Side-chain recognition between a nanobody and a TonB C-terminal domain

The target is a TonB C-terminal domain-containing protein from Bacteroidota.

Target sequence: MQGKVPVVVSILIDKNGKATLNNISKSSNDTEIDNEALRVAKIICQYEFVPASHRGEKVNALFPVVFLRNDIVP

Starting nanobody, numbered sequentially along the chain: QVQLVESGGGSVQAGGSLRLSCAASGTTSGLISMGWFRQAPGKEREGVAALDRLLKRTYYADSVKGRFTVSLDNAKNTVYLQMNSLKPEDTALYYCAAAKRVPLGLAEAEDYDYWGQGTQVTVSA

In silico complex, binder last:
Amino acid sequence: MQGKVPVVVSILIDKNGKATLNNISKSSNDTEIDNEALRVAKIICQYEFVPASHRGEKVNALFPVVFLRNDIVP
Amino acid sequence: QVQLVESGGGSVQAGGSLRLSCAASGTTSGLISMGWFRQAPGKEREGVAALDRLLKRTYYADSVKGRFTVSLDNAKNTVYLQMNSLKPEDTALYYCAAAKRVPLGLAEAEDYDYWGQGTQVTVSA
Repeated sequence: MQGKVPVVVSILIDKNGKATLNNISKSSNDTEIDNEALRVAKIICQYEFVPASHRGEKVNALFPVVFLRNDIVP
Repeated sequence: QVQLVESGGGSVQAGGSLRLSCAASGTTSGLISMGWFRQAPGKEREGVAALDRLLKRTYYADSVKGRFTVSLDNAKNTVYLQMNSLKPEDTALYYCAAAKRVPLGLAEAEDYDYWGQGTQVTVSA
């Protein structure tokens, strides 16, 4: 891939530690690479997270997941 | 069903270095978060460093940034804490902790499921 741009996928971590896919916040400008990042992000969302805290209370939070881009086209 | 065993503690002069190890054994599949806490006499336990195996992120308390490094040897299921430029204020009982959840930073002690017995670090002036 030309220009090694990372893909950033935003996921929502709710106050119970459950993750759901939100969107791509930074595209690689390659649809196949972006779709692969979304596929992996969906797998990551199957894991349980430690929820974010604000002043001792668990809160919902958006969490960026950065994917390392390949040096070559897949 | 996970056991964590710390080692590498001891006494050292200020400015010295120590390397702590935490070996995990038992049903370690699914461990995602591993970290280090410390507790000095009369003080609350505080997070020092944490490592996320899923997203490969590391987190540090401000008081140790640039001096301490957490790392993982996957083959040995062992996390390390390299402590450089040690100060008397670093004197504490150091605990290894682990969880099967993905951290979003230095997680609070309540967010860790498994704990070691601790290893003493003493830094003399």

All structures and binding changes described here are computed predictions, and none has been confirmed by measurement.

The first mutant is L54Y+R101T. The binder's L54, in CDR2, rests against target I44 and Y47, while R101, in CDR3, lies along target E48, F49 and V50. With these replacements, the target is predicted to find the nanobody a far looser partner. No reliable bound arrangement emerges. Threonine may be too short to cover the arginine's surface, or tyrosine may fit poorly, and the two effects cannot be separated.

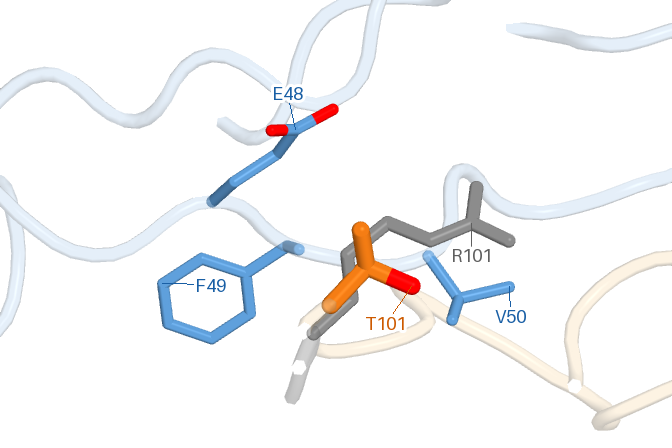
R101T is laid onto the parent's pose beside target E48, F49 and V50, with the old side chain gray, the new one orange and target residues blue. Each close-up shows one of several predicted models, with close polar atoms joined by dashes; the text follows the consensus of the predictions, so the two can differ.

V102L alters a CDR3 valine that contacts target F49 and forms backbone-to-backbone hydrogen bonds with target E48 and V50. The mutant should bind much less avidly than the parent sequence, and it has no convincing docked position. Valine's branch close to the backbone favors an extended chain, so the longer leucine may support this pairing less well or crowd the neighboring surface.

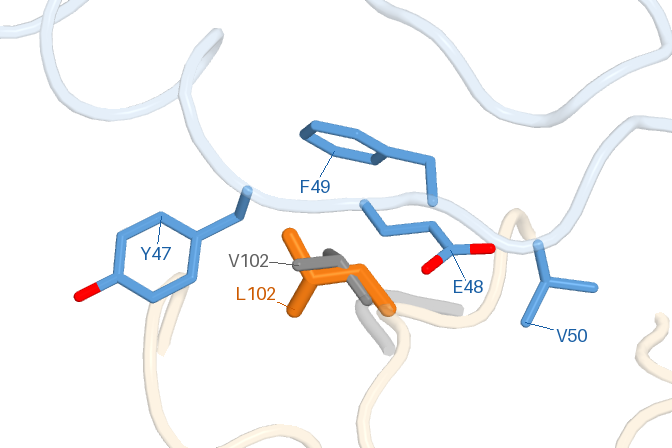
V102L is shown with target Y47, E48, F49 and V50.

R57K replaces a CDR2 arginine that leans on target F63 and hydrogen-bonds to the backbone of target P64. The variant shows poorer predicted binding. Lysine makes no lasting contact here, and binder L104 loses touch with target A52. Since the charge is conserved, arginine's reach and broad, flat guanidinium group probably matter more than charge alone.

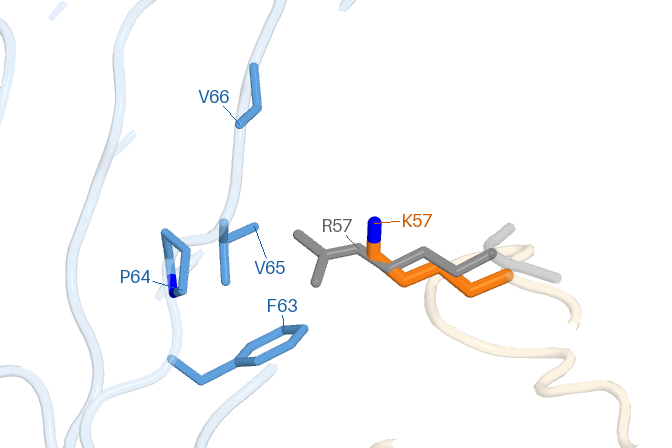
R57K is shown with target F63, P64, V65 and V66.

R53K+L54V changes R53, which has no persistent target contact, together with the leucine against target I44 and Y47. The expectation is that binding stays about the same. K53 remains unengaged and V54 reaches both of the leucine's partners, which may explain the tolerance, although the binder loses the R57 hydrogen bond to target P64 and the L104 contact with target A52. The parent sequence is retained.

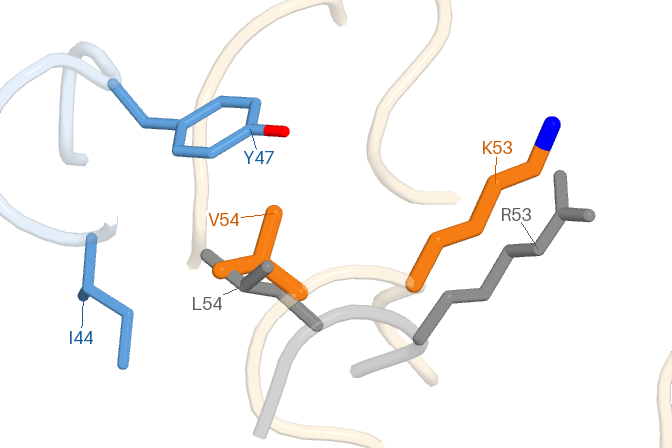
R53K+L54V is shown with target I44 and Y47.

R101Y+A107G exchanges the arginine along target E48, F49 and V50, and a CDR3 alanine that only grazes V50. The computed effect on binding is strongly unfavorable, with no dependable pose. A rigid, neutral ring may be a poor substitute for a flexible cation beside a glutamate, though glycine could also loosen the loop.

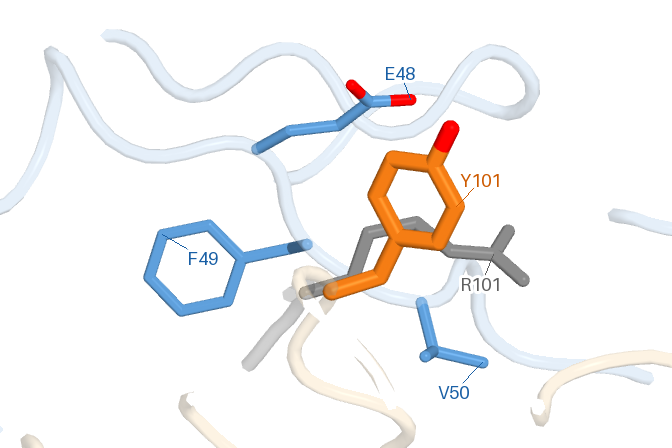
R101Y is laid onto the parent's pose beside target E48, F49 and V50.

G105E adds an acidic side chain at a CDR3 position with no regular target contact. The target is expected to find this nanobody an essentially unchanged partner. The glutamate brushes target A52 and S53, while binder L104 loses A52. Position 105 seems to lie at the rim, where a side chain is accommodated but adds little, and the replacement is not kept.

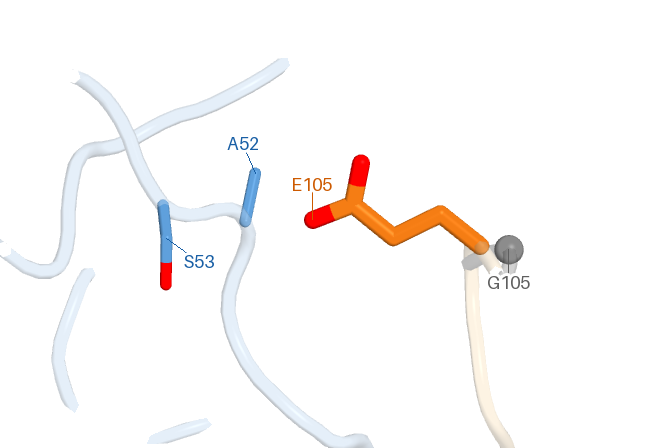
G105E is shown with target A52 and S53.

V102P returns to the valine that touches target F49 and pairs with the backbone of E48 and V50. This mutant should bind far less avidly than the parent sequence. No credible complex forms in the model. Proline lacks the amide hydrogen that such pairing uses and restricts the chain's shape, either of which could undo the interaction.

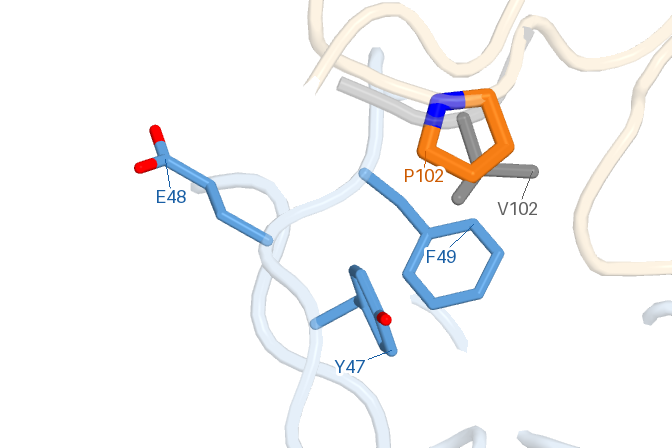
V102P is shown with target Y47, E48 and F49.

R101N+D111E combines a change at the arginine along target E48 to V50 with one at D111, a CDR3 residue that contacts target V50 and forms a salt bridge with target K58. The variant shows much poorer predicted binding, and its placement is uncertain. Asparagine gives up length and charge, while glutamate keeps its charge but shifts the carboxylate outward. Either could contribute.

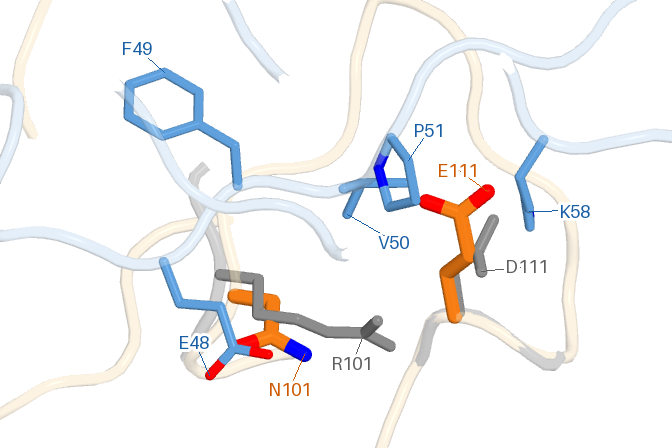
R101N+D111E is laid onto the parent's pose beside target E48, F49, V50, P51 and K58.

L104I rearranges a CDR3 side chain that sits in a hydrophobic patch formed by target I13, F49, A52 and F63. The prediction is that it strengthens binding. Isoleucine keeps F49, A52 and F63 but loses I13, and binder R101 loses its packing against target V50, so the contacts do not explain the gain. Branching nearer the backbone may steady the loop. L104I is carried forward in the new parent sequence.

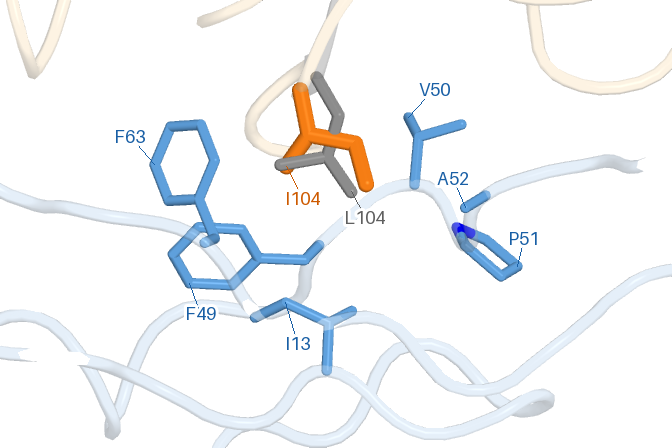
L104I is shown with target I13, F49, V50, P51, A52 and F63.

In this parent, V102 touches target Y47 as well as F49 and retains its backbone pairing, while E108 in CDR3 skims target S53 and K58. V102F+E108L changes both, and the computed verdict is strongly unfavorable. The mutant cannot be placed with confidence. An oversized ring at 102 would be consistent with the leucine result, but removing an acid near K58 may also cost something.

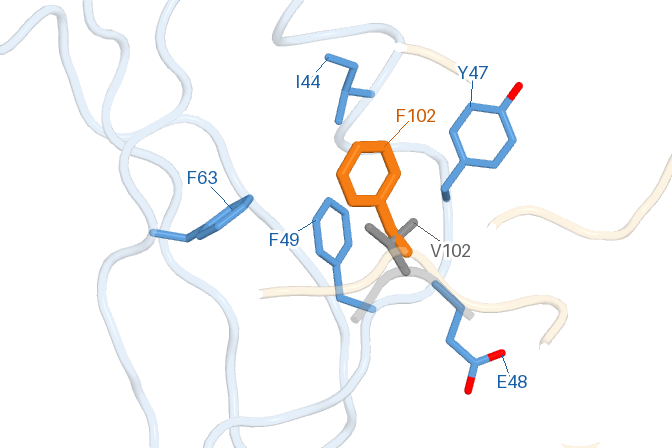
V102F is shown with target I44, Y47, E48, F49 and F63.

R57K+I104A replaces an arginine that now only brushes target F63 to V66, and the isoleucine against target F49, A52 and F63. The target is predicted to find this a much looser partner. K57 does hydrogen-bond to the backbone of target P64, but A104 makes only glancing contact with V50 and F63. Leaving the hydrophobic patch unfilled is a likely cause, although R57K alone was already unfavorable in the earlier parent.

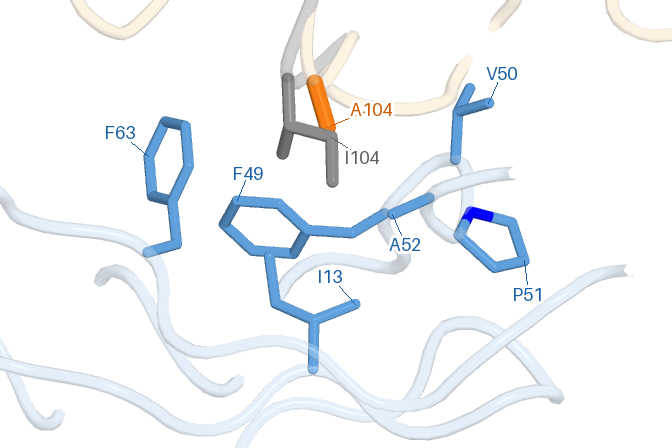
I104A is shown with target I13, F49, V50, P51, A52 and F63.

A99V+D113A alters two CDR3 residues, neither in sustained contact with the target. The mutant should bind more avidly than the parent sequence. V99 just reaches target V50 and A113 stays clear of the target. The larger change is at binder R101, which gains a salt bridge with target E48 and hydrogen bonds to the backbone of target N16 and F49. Valine may brace the loop, or removing the aspartate may free the arginine to face the target, but neither replacement is tested alone. Both join L104I in the parent sequence.

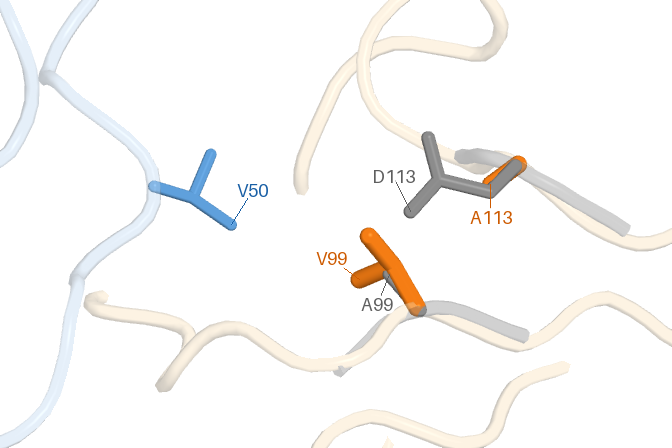
A99V+D113A is shown with target V50.

L54V+I104T shortens the leucine, which now rests on target Y47 alone, and puts a polar group in place of the isoleucine against target F49, A52 and F63. The variant shows poorer predicted binding. V54 still meets Y47. T104 keeps F63 and hydrogen-bonds to the backbone of target V50, but gives up F49 and A52. The new bond may not repay the lost nonpolar contact, though the valine could also account for the decline.

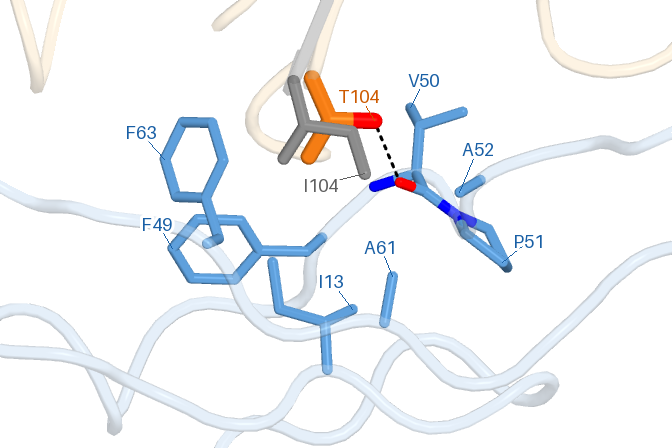
I104T is shown with target I13, F49, V50, P51, A52, A61 and F63.

R53K+L54V is next applied to the current parent, where R53 remains unengaged and L54 contacts target Y47. Here the pair is expected to weaken binding. K53 finds no steady partner and V54 keeps Y47, so the contacts offer no clear explanation. The same pair was neutral in the starting nanobody, which suggests that tolerance depends on the rest of the sequence.

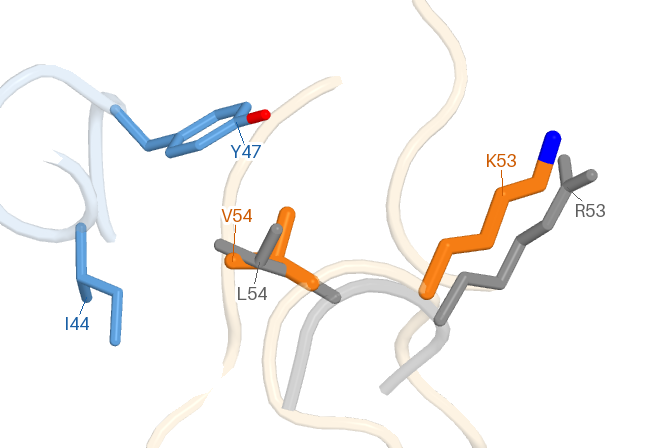
R53K+L54V in the current parent is shown with target I44 and Y47.

L54F places an aromatic ring where leucine meets target Y47. Its computed effect on binding is roughly neutral. Phenylalanine reaches both I44 and Y47, and binder I104 gains contact with target I13. There appears to be room for a larger nonpolar group, but the added contacts bring no clear advantage, and the parent keeps leucine.

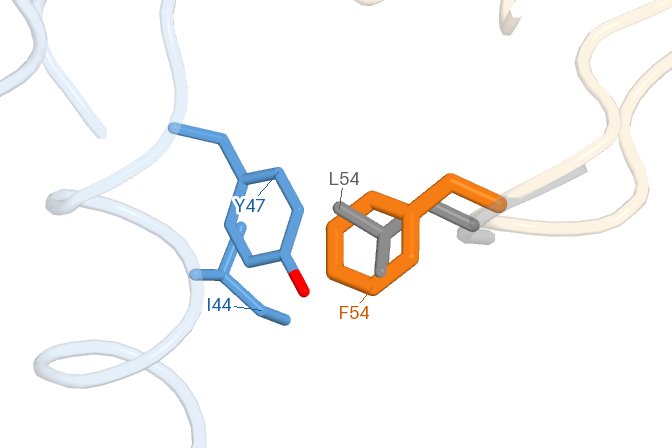
L54F is shown with target I44 and Y47.

R101W+D111Y replaces two charged residues. R101 lies along target E48 to V50, with its salt bridge to E48 and hydrogen bonds to the N16 and F49 backbone, while D111 touches target V50 and pairs with K58. The target is predicted to find this mutant a far looser partner, and no trustworthy pose results. Neither aromatic residue can form a salt bridge, and their bulk may add to the difficulty.

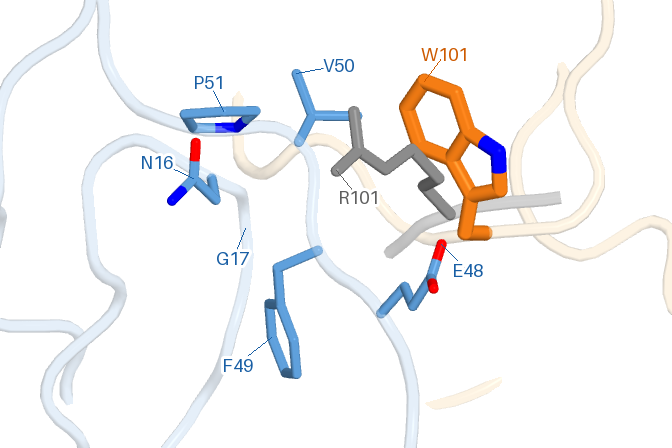
R101W is laid onto the parent's pose beside target N16, G17, E48, F49, V50 and P51.

I32M+L54T changes I32 in CDR1 and L54 in CDR2, both of which press against target Y47. The mutant should bind less avidly than the parent sequence. Both new residues still touch Y47. Flexible methionine and small, polar threonine may cover the ring less effectively, but their separate contributions are unknown.

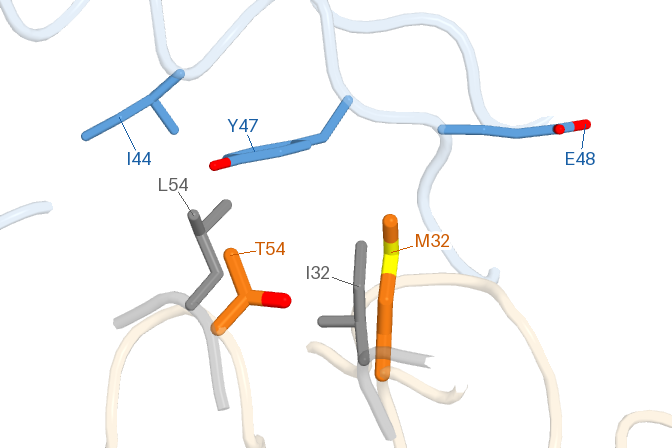
I32M+L54T is shown with target I44, Y47 and E48.

L54V on its own shortens the side chain against target Y47. The variant shows poorer predicted binding. The Y47 contact survives, so the cost may lie in a less snug fit, one that the starting nanobody apparently tolerated. Because valine alone is enough to lower predicted binding in this parent, the earlier declines with L54V cannot simply be assigned to R53K or I104T.

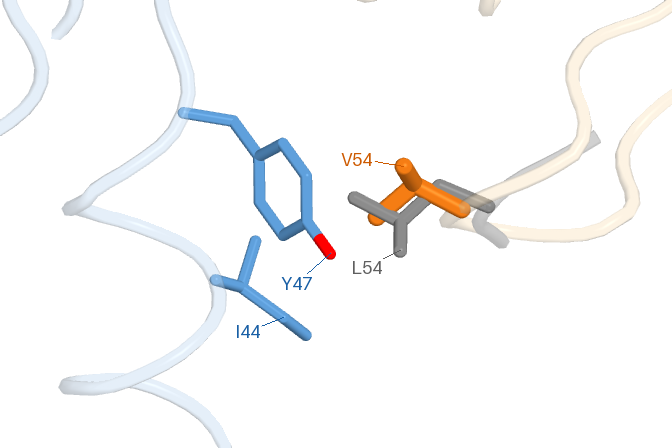
L54V is shown with target I44 and Y47.

R101K+I104Y replaces the arginine engaged with target N16 and E48 to V50, and the isoleucine on target F49, A52 and F63. The calculation suggests that binding weakens. K101 preserves the packing and the E48 salt bridge but not the hydrogen bonds to the target backbone. Y104 retains only A52, and binder V102 loses target Y47. Tyrosine may be too large for the patch, and lysine may be an incomplete substitute. Still, this is the only mutant at 101 with a well-defined pose, hinting that a long cation matters there.

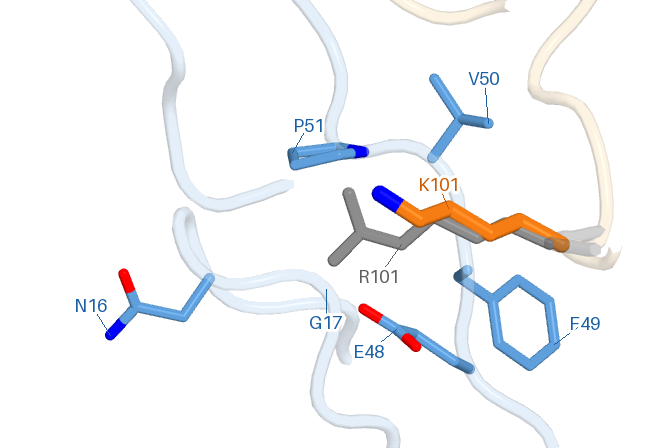
R101K is shown with target N16, G17, E48, F49, V50 and P51.

The best design overall is A99V+L104I+D113A. It is predicted to bind far better than the starting nanobody, with moderate confidence in the modelled interface.

Final sequence: QVQLVESGGGSVQAGGSLRLSCAASGTTSGLISMGWFRQAPGKEREGVAALDRLLKRTYYADSVKGRFTVSLDNAKNTVYLQMNSLKPEDTALYYCAAVKRVPIGLAEAEDYAYWGQGTQVTVSA

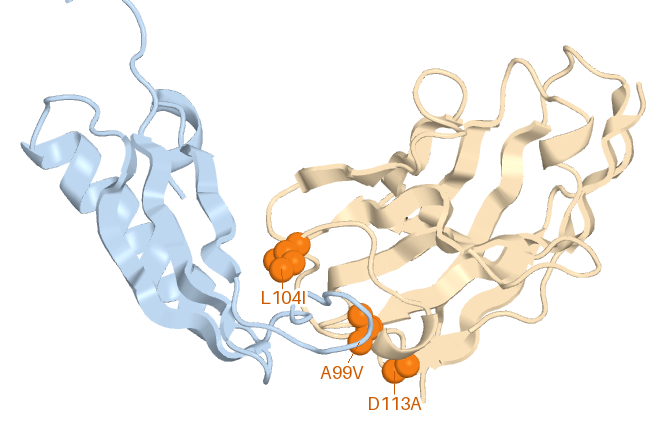
The final complex is shown with the target pale blue, the binder pale orange and the side chains that differ from the start as orange spheres.

The predictions favor a binder whose CDR3 runs along target E48 to V50. They favor valine at binder position 102 for the backbone pairing, arginine at 101 for target E48 and nearby backbone groups, and isoleucine at 104 for the hydrophobic patch of target F49, A52 and F63. V99 with A113 appears to support this arrangement indirectly. In the final model, the binder's acidic E110 and D111 pair with target K58, and E108 rests on target S53.

Outside CDR3, the predictions favor nonpolar cover for target Y47 from binder I32 and a leucine or phenylalanine at 54. Binder L55, never varied, covers target I44 and F63, and arginine is preferred to lysine at 57, beside target F63 and P64. The changes to avoid are proline or larger side chains at 102 and shorter ones at 54. On the less direct evidence of combined replacements, the predictions also disfavor neutral residues at 101 and very small, polar or bulky ones at 104.